The target is a Zn finger protein from Clostridium.

Target sequence: MKKSILPIPTHLKNILIPKGDKNDEFFVAGDIACTCGNKEFSLSYLGAYENEIITLCEYEGVFYLAIECKCKECGKVHLIFDDNLHGWNGFVCGDESGFKGYEDFPMEKFKKLWRCPKCNDEHHEVSVAISSGGKEDFLENCEDTEFSEEDWVNAFSWITISTRCTNCGFIDETWIDYETM

Starting minibinder sequence: SEIEVIIYAEDEDDEREFEVFFYDEDGNVVMTKDVTLPKDEENGEVDEGPLMRFYKYVRQIARQLARQ

A model of the two together, with the target as the first chain:
């Protein structure tokens, strides 16, 4: 019998290529590839970089953590994760959290380019792992809501983003390692 | 490692000011955060949504510090 694999969240469906033998109904991991096929990206984050960790940050009552990557070849930007939009925190609990959008948020002031801590190069290969409590958990918790059954694929509870510097080969397996619940 | 968190709150007419202290096992302050949340004009309280988000923010920081 064929083992089912956790469906890929909607915003990653065209760029996350499942890989490895640990994928199951609660877990999917793979490599990020641009829609043009290229696998080298520059990375940018919104968040606090303190104590060698990128984490959730606050500005004037707006809490934020977001990761995007820009394709080295075609320049297309892909949003990998935004805690205000994705996963349990953003997708399921967004309205309850009081988040009202990024209007008046100084996005360009706070967006930072990530550089390899070993060689200062900006280009990386990217891998992502997603964990979920599963479909039944979603349906039990969202019974009296406006969500449709198919929305469960976006209600993930954990995201790990891993990087490999393409210049020096440095790997950070937990560059982002974040619980979205 | 274990992280202890203490949150101080001070109420003003139109906002609540929080000061958050994160302590290591030895009692040293390893991080502080200041957050100000507005109060609802009619009931004088901080809305539940922003308050819940603030507590999640504090919890996430403490969790990440504990991994070091």

All structures and effects described here come from computational prediction rather than measurement, and real binding may differ.

## Design 1: Q68R

Q68R was expected to leave affinity about the same. At the binder's C-terminus, Gln68 had hydrogen-bonded to the backbone of target Asn51 and rested against target Ile53. Arginine only lay against Asn51, and binder Arg67 lost a hydrogen bond to the target backbone. These contacts seemed to matter little, and the starting sequence remained the current lead.

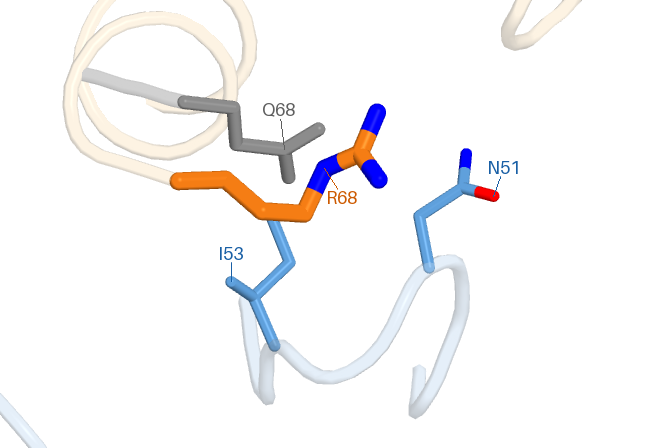
Q68R beside target Asn51 and Ile53, with the old side chain in gray, the new one in orange and target residues in blue. Each close-up shows one of several predicted models, with close polar atoms joined by dashes; the text counts only contacts that most of the models share.

## Design 2: R53K/F54M

R53K/F54M was expected to reduce affinity sharply and was dropped. In the binder's helix, Arg53 and Phe54 had both touched target Phe63, with Arg53 also forming a salt bridge to target Asp83 and a hydrogen bond to target Asn84. The variant could not be placed reliably on the target, so neither change could be singled out.

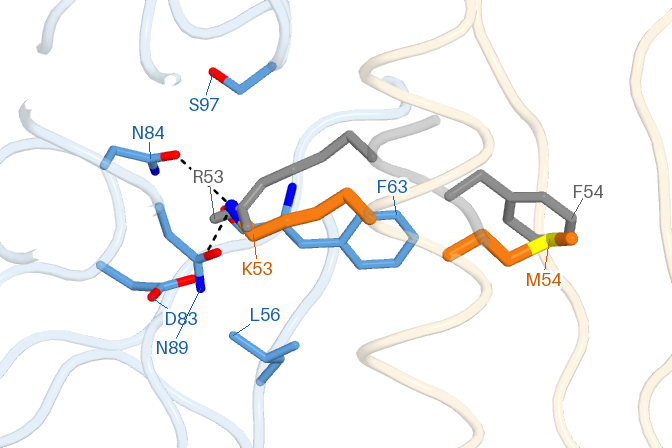
R53K/F54M near target Phe63, Asp83 and Asn84.

## Design 3: R53M/Q60N/Q64K

For R53M/Q60N/Q64K, predicted affinity held steady, and the current lead stayed. Binder Met53 gave up arginine's polar bonds but lay against target Phe63, Asn89 and Ser97. Farther along the helix, Asn60 and Lys64 added hydrogen bonds to the backbones of target Glu179 and Thr174, respectively. Gains and losses may have balanced.

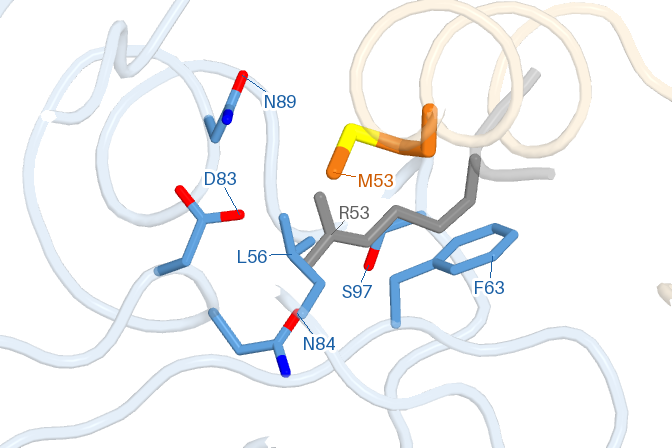
R53M among target Phe63, Asp83, Asn89 and Ser97.

## Design 4: F54R

F54R was expected to reduce affinity greatly and was discarded. Binder Phe54 had packed against target Phe63, and with arginine there, no dependable binding arrangement emerged. Because this change came alone, it suggested that a flexible, charged side chain was a poor substitute for a nonpolar ring at this spot.

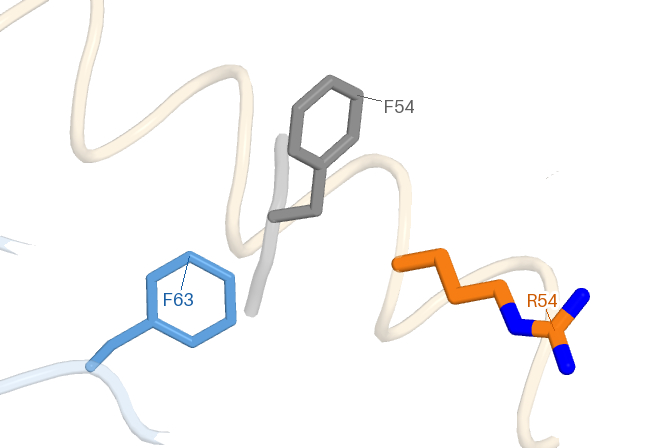
F54R beside target Phe63, with the variant laid onto the earlier design's pose.

## Design 5: P50Q

P50Q was expected to enhance affinity, and this design became the current lead. Near the start of the binder's helix, Pro50 had only grazed the target. Glutamine, whose amide can donate hydrogen bonds as proline cannot, bonded to the backbone of target Gly61. Binder Lys56 also gained contacts with target Tyr178 and Met181, so a better-seated helix may have contributed.

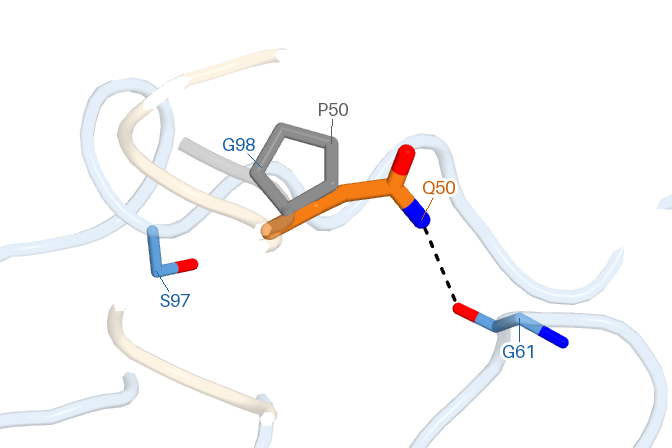
P50Q near target Gly61, Ser97 and Gly98.

## Design 6: K56Q/Q64H

Reduced affinity was predicted for K56Q/Q64H, which was not kept. Binder Lys56, midway along the helix, had formed a salt bridge with target Asp83. Neutral glutamine hydrogen-bonded to target Asn89, Tyr178 and the Glu179 backbone, while binder His64 added a bond to target Thr55. These bonds may not have made up for the missing charge pair.

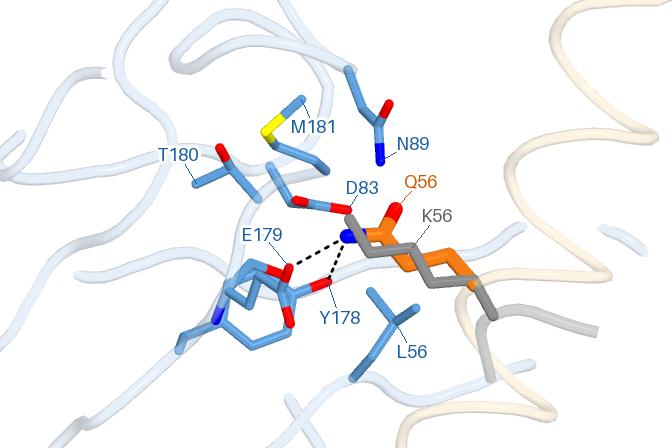
K56Q among target Asp83, Asn89, Tyr178 and Glu179.

## Design 7: L37R/D47L

L37R/D47L was expected to reduce affinity severely and was set aside. Leu37, on the binder's third strand, had rested on target Phe63, whereas Asp47, in a binder loop, had merely brushed target Gly98. The variant had no reliable placement. Putting a charge beside Phe63 was a plausible cause, although the changes were not separated.

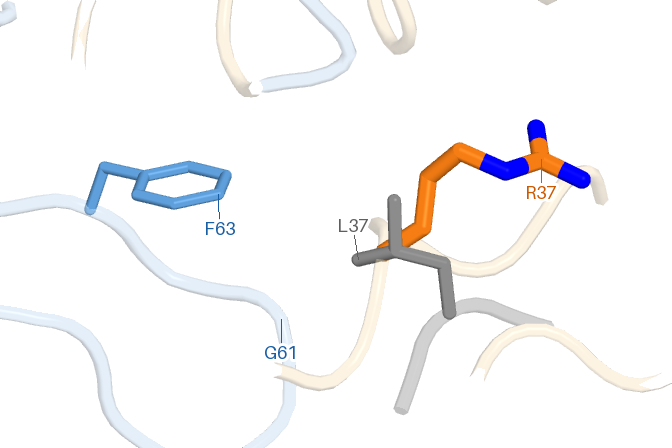
L37R near target Gly61 and Phe63.

## Design 8: K33Y/Q64L

With K33Y/Q64L, a large reduction in affinity was expected, and the current lead stood. Lys33, on the binder's third strand, had made a salt bridge to target Glu50, while tyrosine hardly reached the target. Binder Leu64 preserved the contact with target Ile53, but binder Lys56 lost its bridge to target Asp83. The broken charge pairs may have outweighed new contacts farther along the helix.

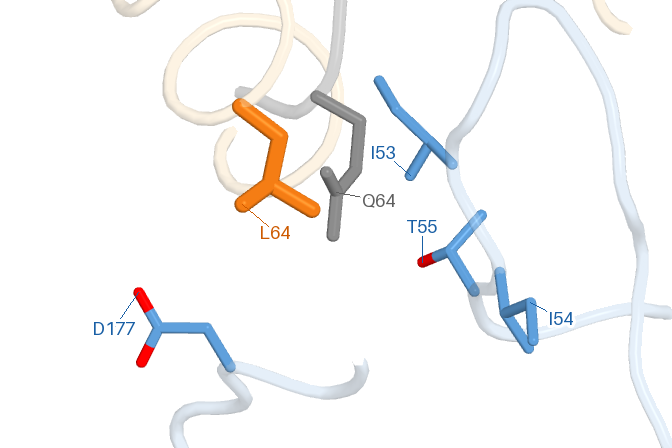
Q64L near target Ile53, Thr55 and Asp177.

## Design 9: Y57L/Q60N

Y57L/Q60N was expected to enhance affinity, and both changes joined P50Q in the current lead. Binder Leu57 retained tyrosine's contacts with target Leu56, Cys57 and Phe63, though not Glu58. Binder Asn60, like glutamine, engaged target Tyr178 and the Glu179 backbone. The smaller side chains may have let the helix settle closer, since binder Ile61 and Leu65 now reached target Thr55 and Ile53, respectively.

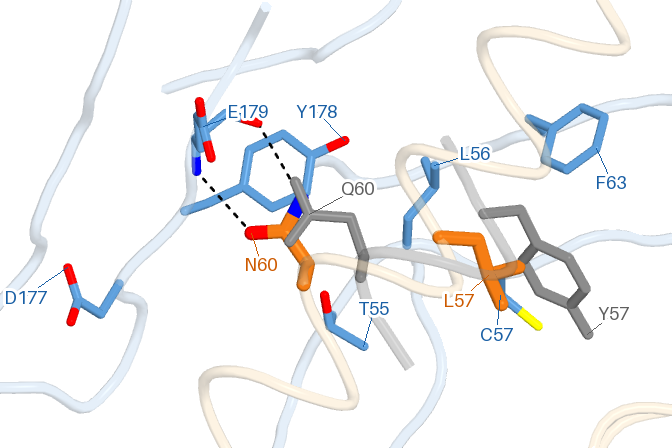
Y57L/Q60N with target Leu56, Phe63, Tyr178 and Glu179.

## Design 10: F54Y

F54Y was expected to reduce affinity steeply and was not adopted. Tyrosine added only a hydroxyl, yet the binder's ring now scarcely met target Phe63, and binder Val35 lost contact with target Glu58. Together with F54R, this suggested a site with little tolerance for extra length or polarity.

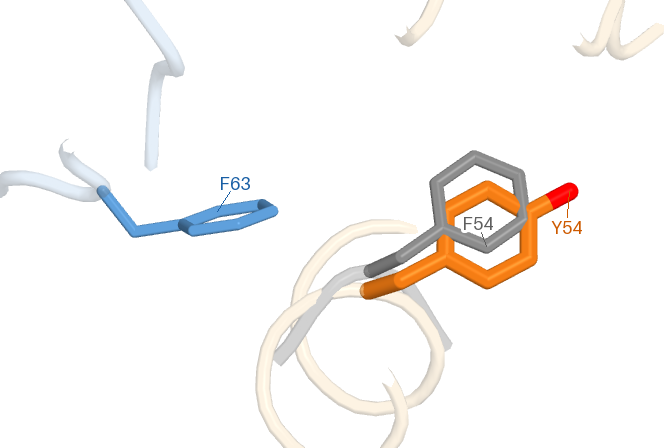
F54Y beside target Phe63.

## Design 11: R53W/K56R/L65E

Greatly reduced affinity was predicted for R53W/K56R/L65E, so it went no further. Binder Arg53 and Lys56 had both paired with target Asp83, and binder Leu65 had lain against target Asn51 and Ile53. Added bulk in the helix or a carboxylate beside Ile53 could have hurt, but no trustworthy complex was available to explain the result.

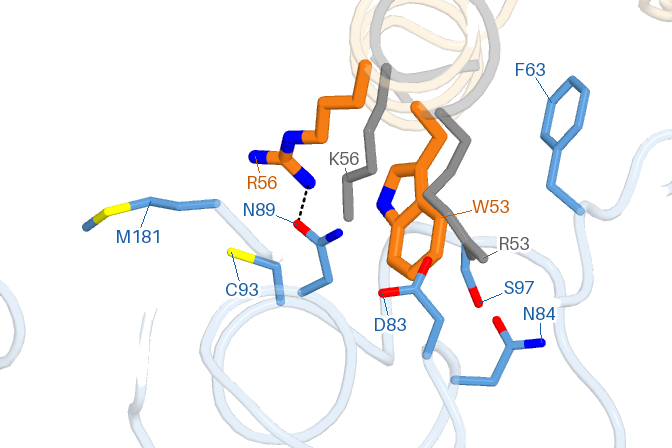
R53W/K56R near target Phe63, Asp83, Asn89 and Met181.

## Design 12: G49Y/Q50R

G49Y/Q50R was expected to reduce affinity and was left behind. At the start of the binder's helix, Tyr49 only skimmed target Cys93 and Ser97. Binder Arg50 kept the bond to the target's Gly61 backbone but lost glutamine's contact with Gly98, and binder Arg63 switched from target Asp177 to Glu179. The added bulk apparently brought little useful contact.

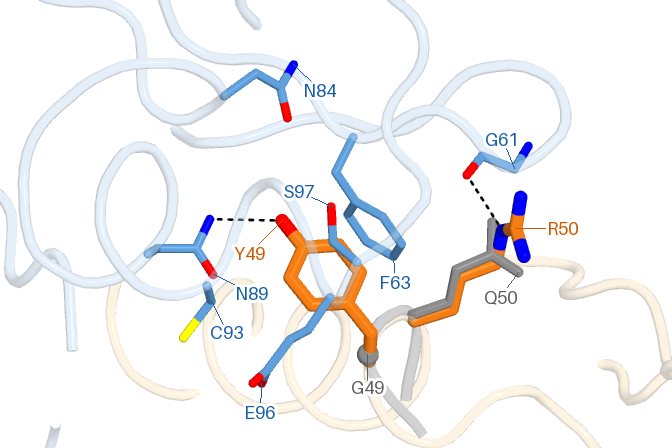
G49Y/Q50R near target Gly61, Cys93 and Ser97.

## Design 13: Q50D/R53K/R63K

For Q50D/R53K/R63K, the expected reduction in affinity was large, and the current lead was retained. Binder Asp50 lost the hydrogen bond to target Gly61, and binder Lys53 lost arginine's bonds to target Asp83 and Asn84. Binder Lys63 stayed against target Trp158 but traded Asp177 for Glu179. Conserving charge at the lysine positions thus did not conserve partners, though each change's share of the loss was unclear.

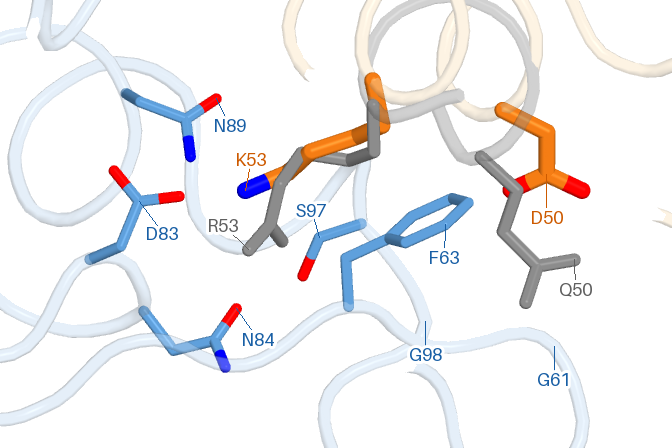
Q50D/R53K with target Gly61, Phe63, Asp83 and Asn84.

## Design 14: D47R/M52W/R53M

Enhanced affinity was predicted for D47R/M52W/R53M, and all three changes entered the current lead. Binder Met52 had made no consistent contact, whereas tryptophan's broad ring reached target Asn89, Cys93 and Met181. Binder Met53 gave up arginine's polar bonds and nestled against target Leu56, Phe63 and Asn89, while Arg47 in the binder's loop touched target Gly98. Wider packing probably explained the joint gain.

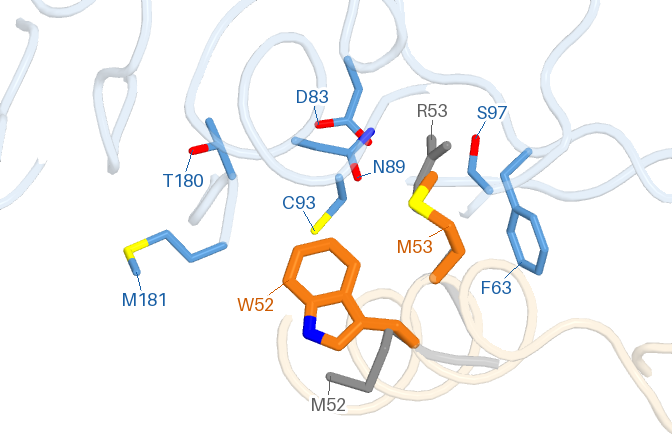
M52W/R53M among target Phe63, Asn89, Cys93 and Met181.

## Design 15: N60Q/Q64R

N60Q/Q64R was expected to reduce affinity and was not carried forward. The binder's longer Gln60 hydrogen-bonded to the target backbone at Asp177 instead of Glu179. Binder Arg64 kept contact with target Ile53 and added a bond to the Thr174 backbone. Binder Leu57 lost touch with target Cys57, hinting at a less favorable seating of the helix.

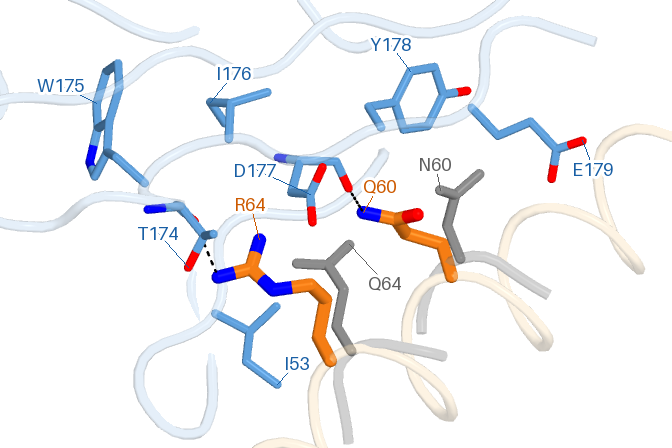
N60Q/Q64R near target Ile53, Thr174, Asp177 and Glu179.

## Design 16: K56L/Q68E

K56L/Q68E was expected to reduce affinity sharply and was dropped. Binder Leu56 touched target Asn89, Glu179 and Met181 but could not reproduce lysine's bonds to target Asp83 and the Thr180 backbone. Binder Glu68 lost the terminal bond to target Asn51. Since Q68R had shed that bond harmlessly, removing lysine seemed the likelier cause, although the new negative charge could also have mattered.

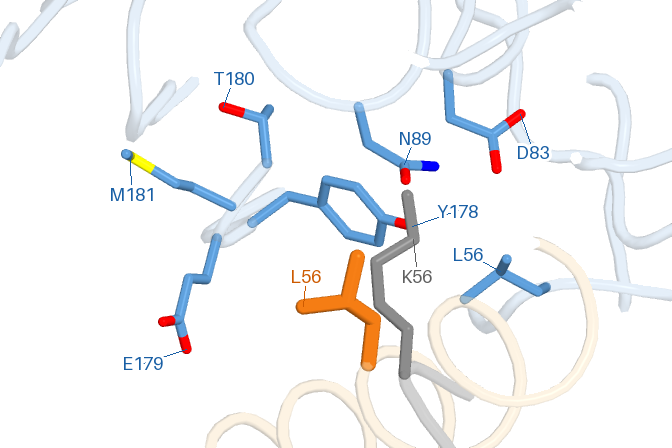
K56L among target Asp83, Asn89, Thr180 and Met181.

## Design 17: R16T/G49H/Q64R

R16T/G49H/Q64R was expected to enhance affinity and became the current lead. Where glycine had made only glancing contact, binder His49 hydrogen-bonded to target Asn89 and lay against Cys93 and Ser97. Binder Arg64 stayed on target Ile53, added contact with Asp177 and bonded to the Thr174 backbone. Position 16, on the binder's second strand, had no stable target contact before or after. Q64R had also appeared in a design with lower predicted affinity, making His49 a plausible but unproven contributor.

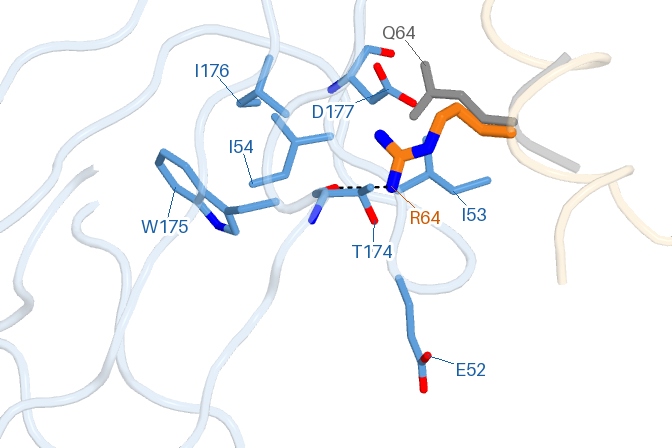
Q64R near target Ile53, Thr174 and Asp177.

## What the predictions favored

Design 17 was the best overall, with much higher predicted affinity than the start. It carried R16T/D47R/G49H/P50Q/M52W/R53M/Y57L/Q60N/Q64R.

Final sequence: SEIEVIIYAEDEDDETEFEVFFYDEDGNVVMTKDVTLPKDEENGEVREHQLWMFYKLVRNIARRLARQ

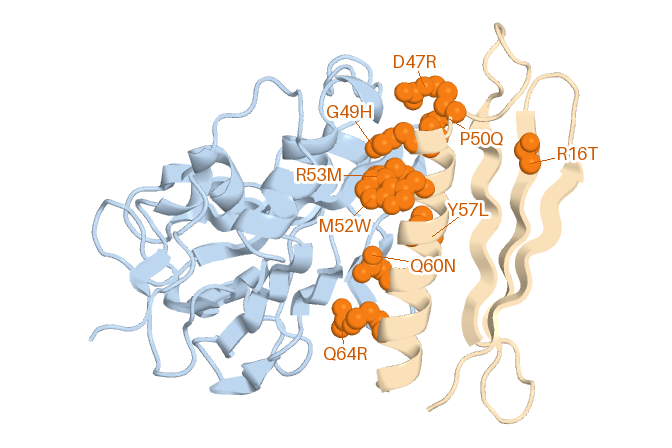
The final complex, with the target in pale blue, the binder in pale orange and side chains that differ from the start as orange spheres.

The predictions favored a helix and neighboring strand that surrounded target Phe63 with nonpolar side chains: binder Leu37, Met53, Phe54 and Leu57. Near the start of the helix, they favored a hydrogen-bonding glutamine at position 50, along with His49 and Trp52, whose rings covered target Asn89 and Cys93.

Around this core, the preferred binder offered positive charges to the target's acids: Lys33 to Glu50, Lys56 to Asp83, and Arg63 and Arg67 to Asp177. Its short Asn60 and long Arg64 bonded to the target backbone, while its Ile61 and Leu65 extended the packing to target Thr55 and Ile53.

The clearest changes to avoid were tyrosine and arginine at binder position 54. The predictions also disfavored designs that replaced binder Lys33 or Lys56, put charges at positions 37, 50 or 65, or placed lysine or tryptophan at 53, although those lessons came from combined changes and were less certain.